# Mutating a minibinder against a RiboL-PSP-HEPN domain protein

A helical phenylalanine stands out at this site, with the binder's first helix and opening loop gathered around its ring. It belongs to the target, a RiboL-PSP-HEPN domain-containing protein from Gammaproteobacteria, and the binder is a 73-residue minibinder with three helices.

Target sequence: MNFIDDFERTENSDYLHGVIGRCLIVATRFDAMCTTLADAIKYKELFVNNDSDFENFVNKISTKYSNLNNSIQGLPIDKNFKVILHEAREARNEIAHSLTKGLIGCIDNVDNKLFFDKVSSLIYYIAKADFIISKLTSIFNGEPILNQYFQENYCQKNVFWVVEK

Starting binder: SKMTAEELAQYVRDNFDYLVALFEQRYREHHPKASEFELQAAKNKFKGILDLLGKAPQLQDVVDYMSGKKKLN

Predicted complex (target, then binder):
Amino acid sequence: MNFIDDFERTENSDYLHGVIGRCLIVATRFDAMCTTLADAIKYKELFVNNDSDFENFVNKISTKYSNLNNSIQGLPIDKNFKVILHEAREARNEIAHSLTKGLIGCIDNVDNKLFFDKVSSLIYYIAKADFIISKLTSIFNGEPILNQYFQENYCQKNVFWVVEK
Amino acid sequence: SKMTAEELAQYVRDNFDYLVALFEQRYREHHPKASEFELQAAKNKFKGILDLLGKAPQLQDVVDYMSGKKKLN
């Protein structure tokens, strides 16, 4: 038995691989939106409040490593929003590190309902946080903001985008 | 010295290409073994930060969210 024999590609396994790939896209987008917004807020406050040295700014940010946990903690928002964002961070971690943990053969052997339910849950948590970050980004940009009434529809659309054939 | 939010946004928009080129130069200096893929990813994130800084939002709306005075609708 070797990897090629253990992980034969079928039409269904290619679909499920696509679902996993779309999960990674959603998780990676959430990470990028959070860290980019946190940096933008931080540096806007620094420039408005202090003498600005753009070359020093570029120098510092080119050496910086942003991580999602620190970015969420550094956002100037209420703790109940941070709880939701951290729940999404945990879901992102599960997608990145654990979603296929223990898989020793073709993904067709996975219980499809359990897999679908798990993926849908993870993406729902991330979409809920993405909705918050998208609204905060719009506020930061002075742009129209999505109404909270549409939050459930937004989350459902993200889940569907990931799991649809 | 200090800039207004609007002056900052204008400077960033007017100097966008210069700031990106400077970032690339500094990134290469600080990460001499970075691949071209890694460099482009870092540049794209930096451009995202510049795009946000190039806006002139009302800081009070951000503060209101920070304090919980304003709810997401």

All structures here are computed, and every verdict on binding comes from those models rather than from measurement. Each variant is built on the working design, meaning the best so far, and compared with it. Mutations are always in the binder.

## L22V and I49Y

If the binder takes L to V at position 22 and I to Y at position 49, the complex is predicted to form far less readily. Originally, L22 lies against target E55 and V58, and I49 against target T36, D39 and I61. The variant has no reliable pose, so its contacts cannot be read and neither mutation can be singled out.

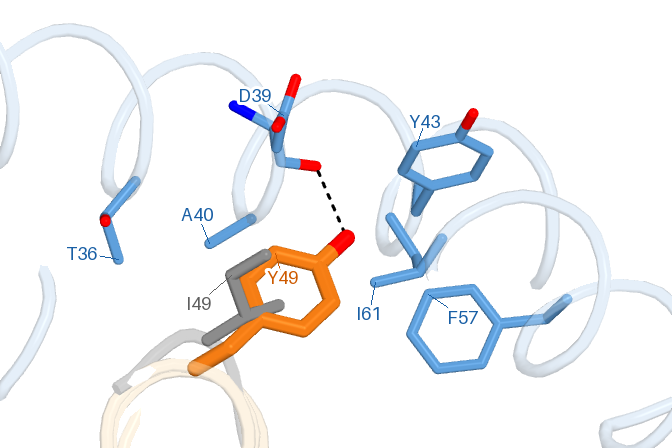
I49Y near target T36, D39 and I61, with the old side chain gray, the new one orange and target residues blue. Each close-up shows one of several predicted models, with close polar atoms joined by dashes; the discussion ignores those that don't recur across predictions.

## R26T and F46M

With R to T at position 26 and F to M at position 46, predicted binding weakens. Position 26 moves from target V58 to N59 and S62, while M46 keeps the ring's partners, target F57 and I61. Binder H30 loses its hydrogen bond to target S62, which may contribute.

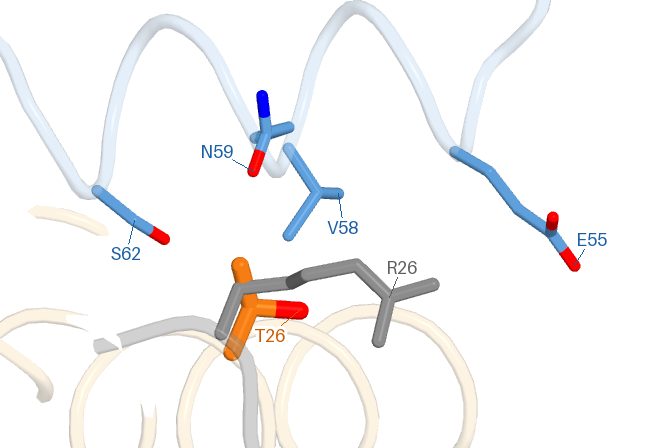
R26T with target V58, N59 and S62.

## A5L and M66F

Set against the working design, A to L at position 5 plus M to F at position 66 gives superior predicted binding. A5 only grazes target K44 and V48, whereas the longer leucine rests against both. F66 has less contact with target P76 than methionine does, and binder M3 gains a backbone hydrogen bond with target F47. The added nonpolar contact at position 5 plausibly helps, but the pair shares the credit. Both mutations carry forward.

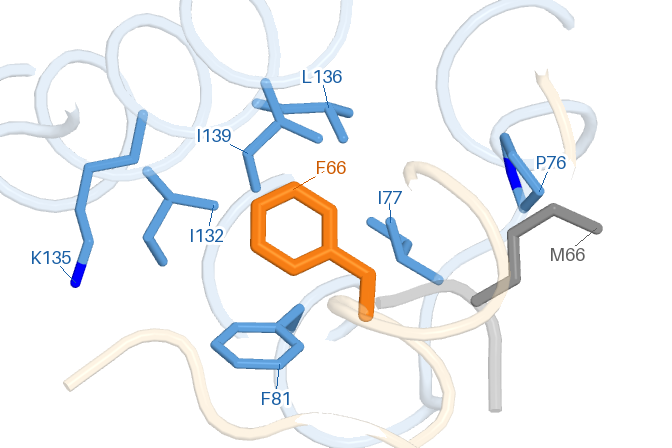
M66F with target P76, I77, F81 and L136.

## S1R and L72I

For S to R at position 1 and L to I at position 72, the prediction is a tie, so neither is kept. Position 1 hydrogen-bonds to target S52 through its backbone, which arginine can do just as well. Position 72 trades target K135 for I139.

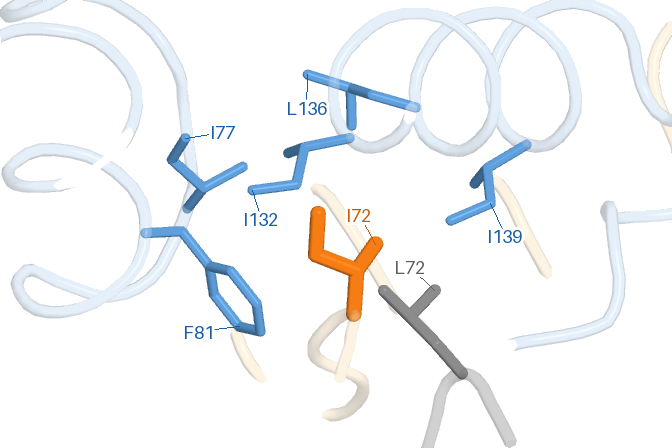
L72I with target F81, L136 and I139, the old binder overlaid on the new pose.

## L22F

Change L to F at position 22, and the modelled complex forms far less readily. The ring still meets target E55 and V58, but binder M3, H30 and K55 lose hydrogen bonds to the target. Its bulk may be nudging the binder out of position.

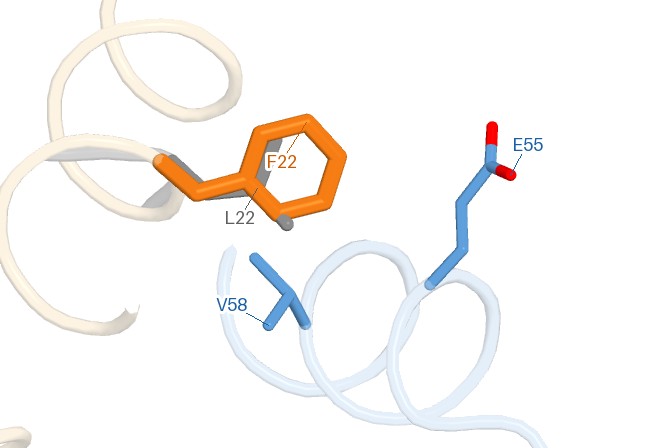
L22F with target E55 and V58.

## V63Y

Carrying V to Y at position 63, the binder is expected to bind much as before. Valine has no consistent partner at this stage, while tyrosine reaches target P76 and hydrogen-bonds to target E45. Losing the backbone bond between binder M3 and target F47 may offset those gains. V63 stays.

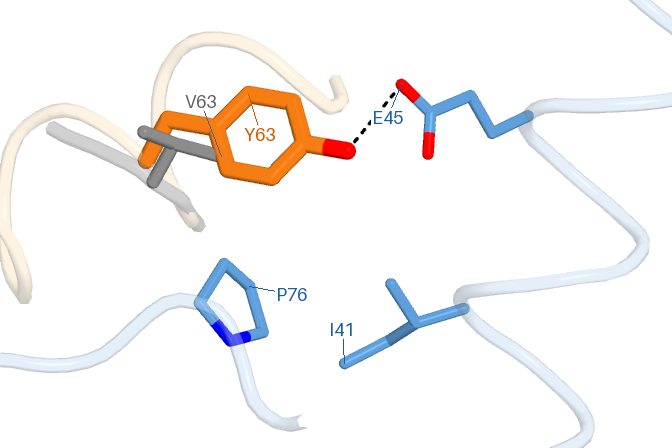
V63Y with target I41, E45 and P76.

## L8F

The variant with L to F at position 8 is far inferior in predicted binding. Both side chains contact target K44, F47 and F54, but binder residues 1 and 3 lose backbone bonds to target S52 and F47. A ring here probably crowds the opening loop away from the target.

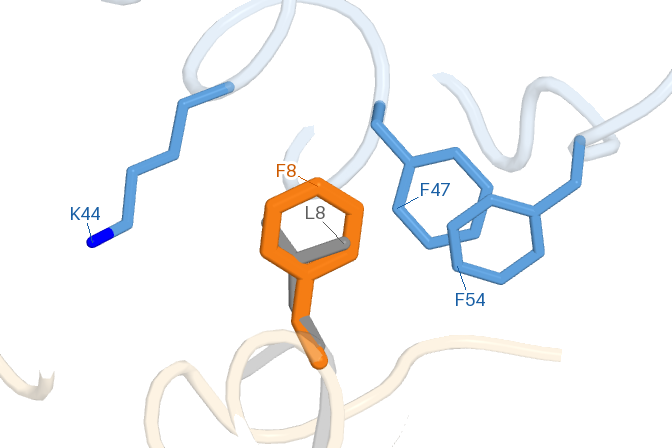
L8F with target K44, F47 and F54.

## F23L

For F to L at position 23, the models point to much looser binding. Leucine keeps the same partners, target V58, I61 and S62, though it may cover them less fully. The binder's first residue also releases target S52, but the contacts alone do not explain so large a drop.

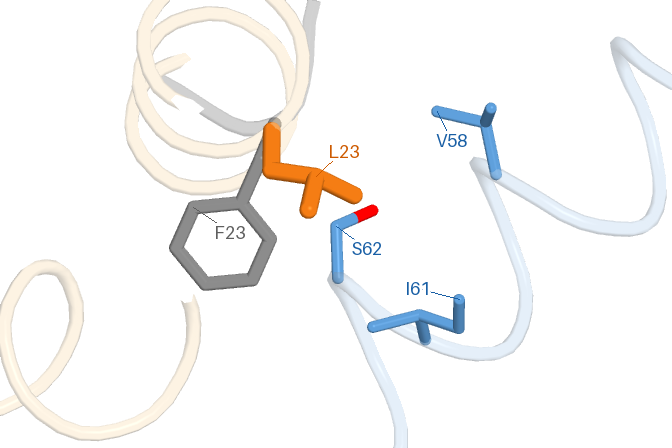
F23L with target V58, I61 and S62.

## L53V

If position 53 goes from L to V, the complex is expected to form far less readily. Leucine spans target A40, K44 and F57, while valine reaches only A40. The shorter side chain likely leaves a gap in the middle of the interface.

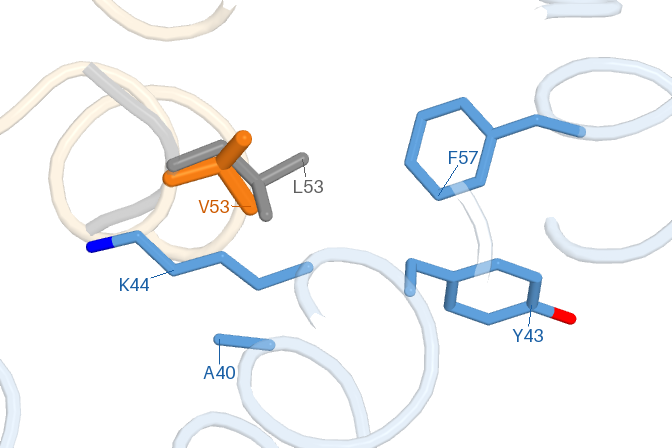
L53V with target A40, K44 and F57.

## F46V and L52E

Given F to V at position 46 and L to E at position 52, the binder has lower predicted affinity. V46 keeps target I61 but loses F57. L52 covers target T36, L37, A40 and F140, of which glutamate retains only A40, while hydrogen-bonding to target N141. A charge suits that largely nonpolar patch poorly, although either mutation could be responsible.

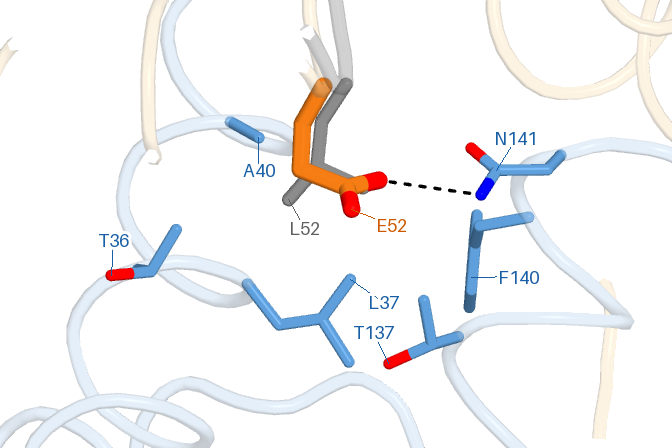
L52E with target L37, A40, F140 and N141.

## Y18K and F46Y

Compared with the working design, Y to K at position 18 plus F to Y at position 46 is far inferior in modelled binding. Y18 only brushes target E55, and lysine finds no lasting partner. Y46 holds target I61 but loses F57, and the opening loop loses bonds to target S52 and F47. A hydroxyl may be unwelcome among these nonpolar residues, but its effect is not isolated.

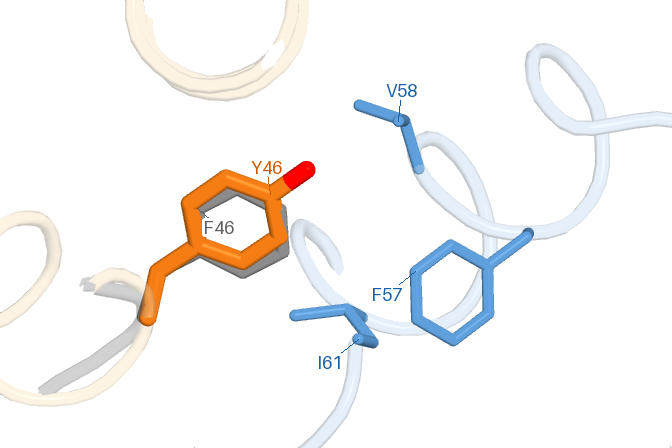
F46Y with target F57, V58 and I61.

## L22Y and L53I

The prediction for L to Y at position 22 with L to I at position 53 is much looser binding. Y22 stays on target E55 and V58, while I53 keeps target A40 and K44 but misses F57. This echoes the earlier single mutations, suggesting that position 22 dislikes rings and position 53 dislikes branching next to the backbone.

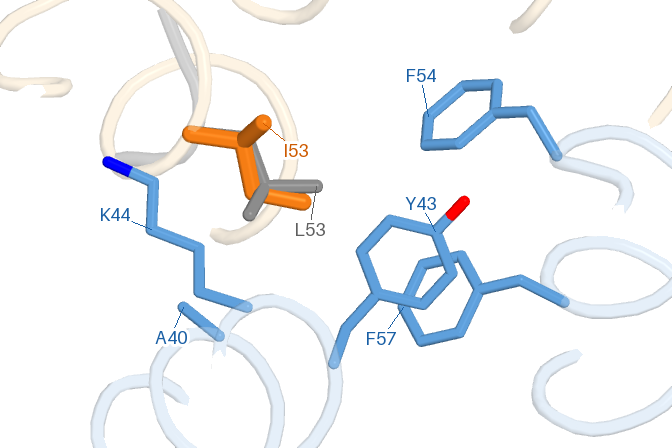
L53I with target A40, K44 and F57.

## G68V

With G to V at position 68, the modelled complex forms about as readily. Glycine has no stable contact, and valine merely skims target D78, so this loop position seems peripheral. G68 stays.

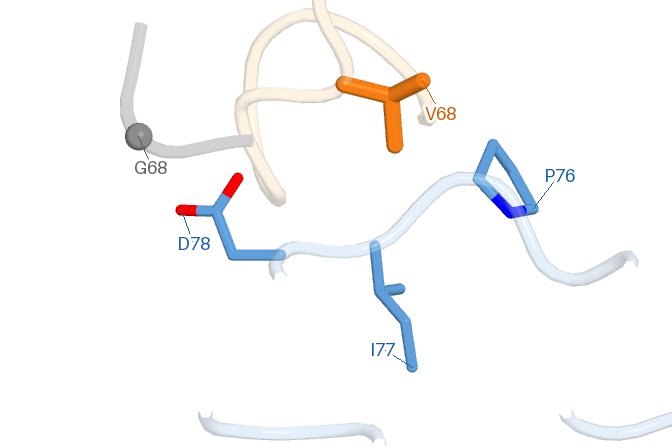
G68V with target P76, I77 and D78, the old binder overlaid on the new pose.

## S1G

Carrying S to G at position 1, the binder is predicted to bind more readily. Its backbone hydrogen bonds to target S52 are unchanged, so the contacts do not explain the gain. The mutation joins the working design.

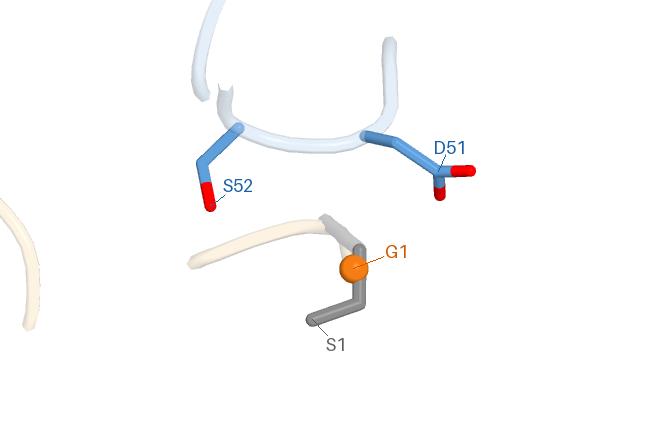
S1G with target D51 and S52.

## V62A

The variant with V to A at position 62 proves superior in computed binding. Valine touches target I139 and F140, whereas alanine touches L136 and I139. Binder I49 also gains target A40 and F57, so the smaller side chain may let the helices settle closer. A62 carries forward.

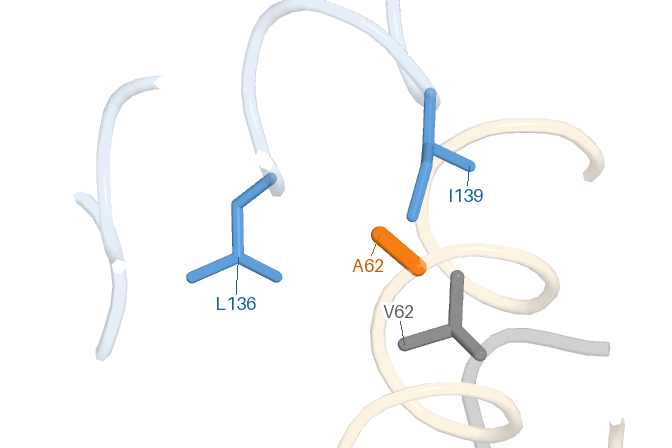
V62A with target L136 and I139, the old binder overlaid on the new pose.

## F46L

For F to L at position 46, predicted binding is on par with the working design. Leucine keeps target F57 and gives up I61, while binder K45 swaps its salt bridge with target D39 for a hydrogen bond to target S66. A ring therefore seems optional here, though F46 stays.

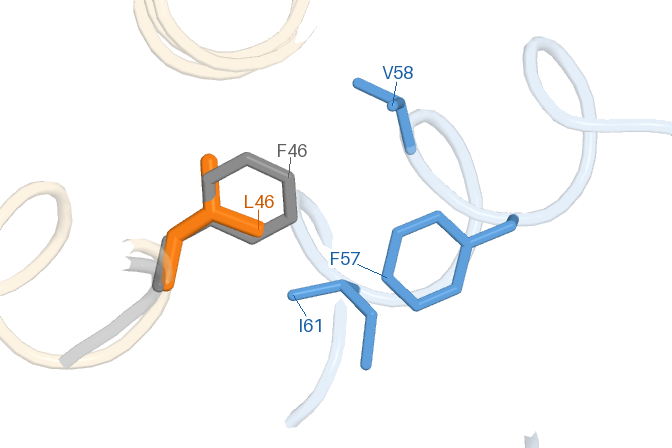
F46L with target F57, V58 and I61.

## The final design

The best design combines G1, L5, A62 and F66, and its predicted binding is far better than the starting binder's. In its confidently modelled interface, F66 now nestles among target I77, F81, I132, K135 and L136.

Final binder: GKMTLEELAQYVRDNFDYLVALFEQRYREHHPKASEFELQAAKNKFKGILDLLGKAPQLQDAVDYFSGKKKLN

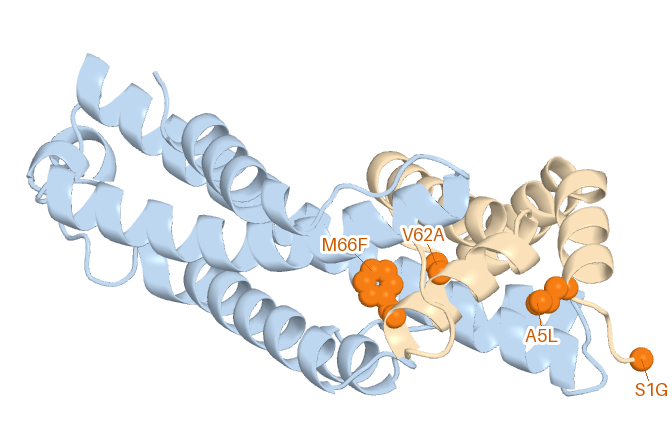
The final complex, with the target pale blue, the binder pale orange and side chains that differ from the start as orange spheres.

## What this target wants

The predictions favor nonpolar side chains of closely matched size. On the binder's first helix, that means L8 against target F47 and F54, L22 against V58, and F23 against V58 and I61. L5, gained as part of a pair, extends this surface to target V48.

On the second helix, they favor L53 reaching target F57, with phenylalanine or leucine at position 46. I49 and L52 cover the patch around target T36 and A40, though both are only varied in pairs. The third helix does best with a small residue at position 62, by target L136 and I139, and accommodates F66 nearby.

The models argue against rings at positions 8 and 22, leucine at 23 and valine at 53. With less certainty, they also disfavor isoleucine at 53, tyrosine at 46 or 49, and a charge at 52. Glycine is preferred at position 1, and the opening loop's backbone bonds to target F47 and S52 look worth preserving, since many of the weakest variants lose one or both.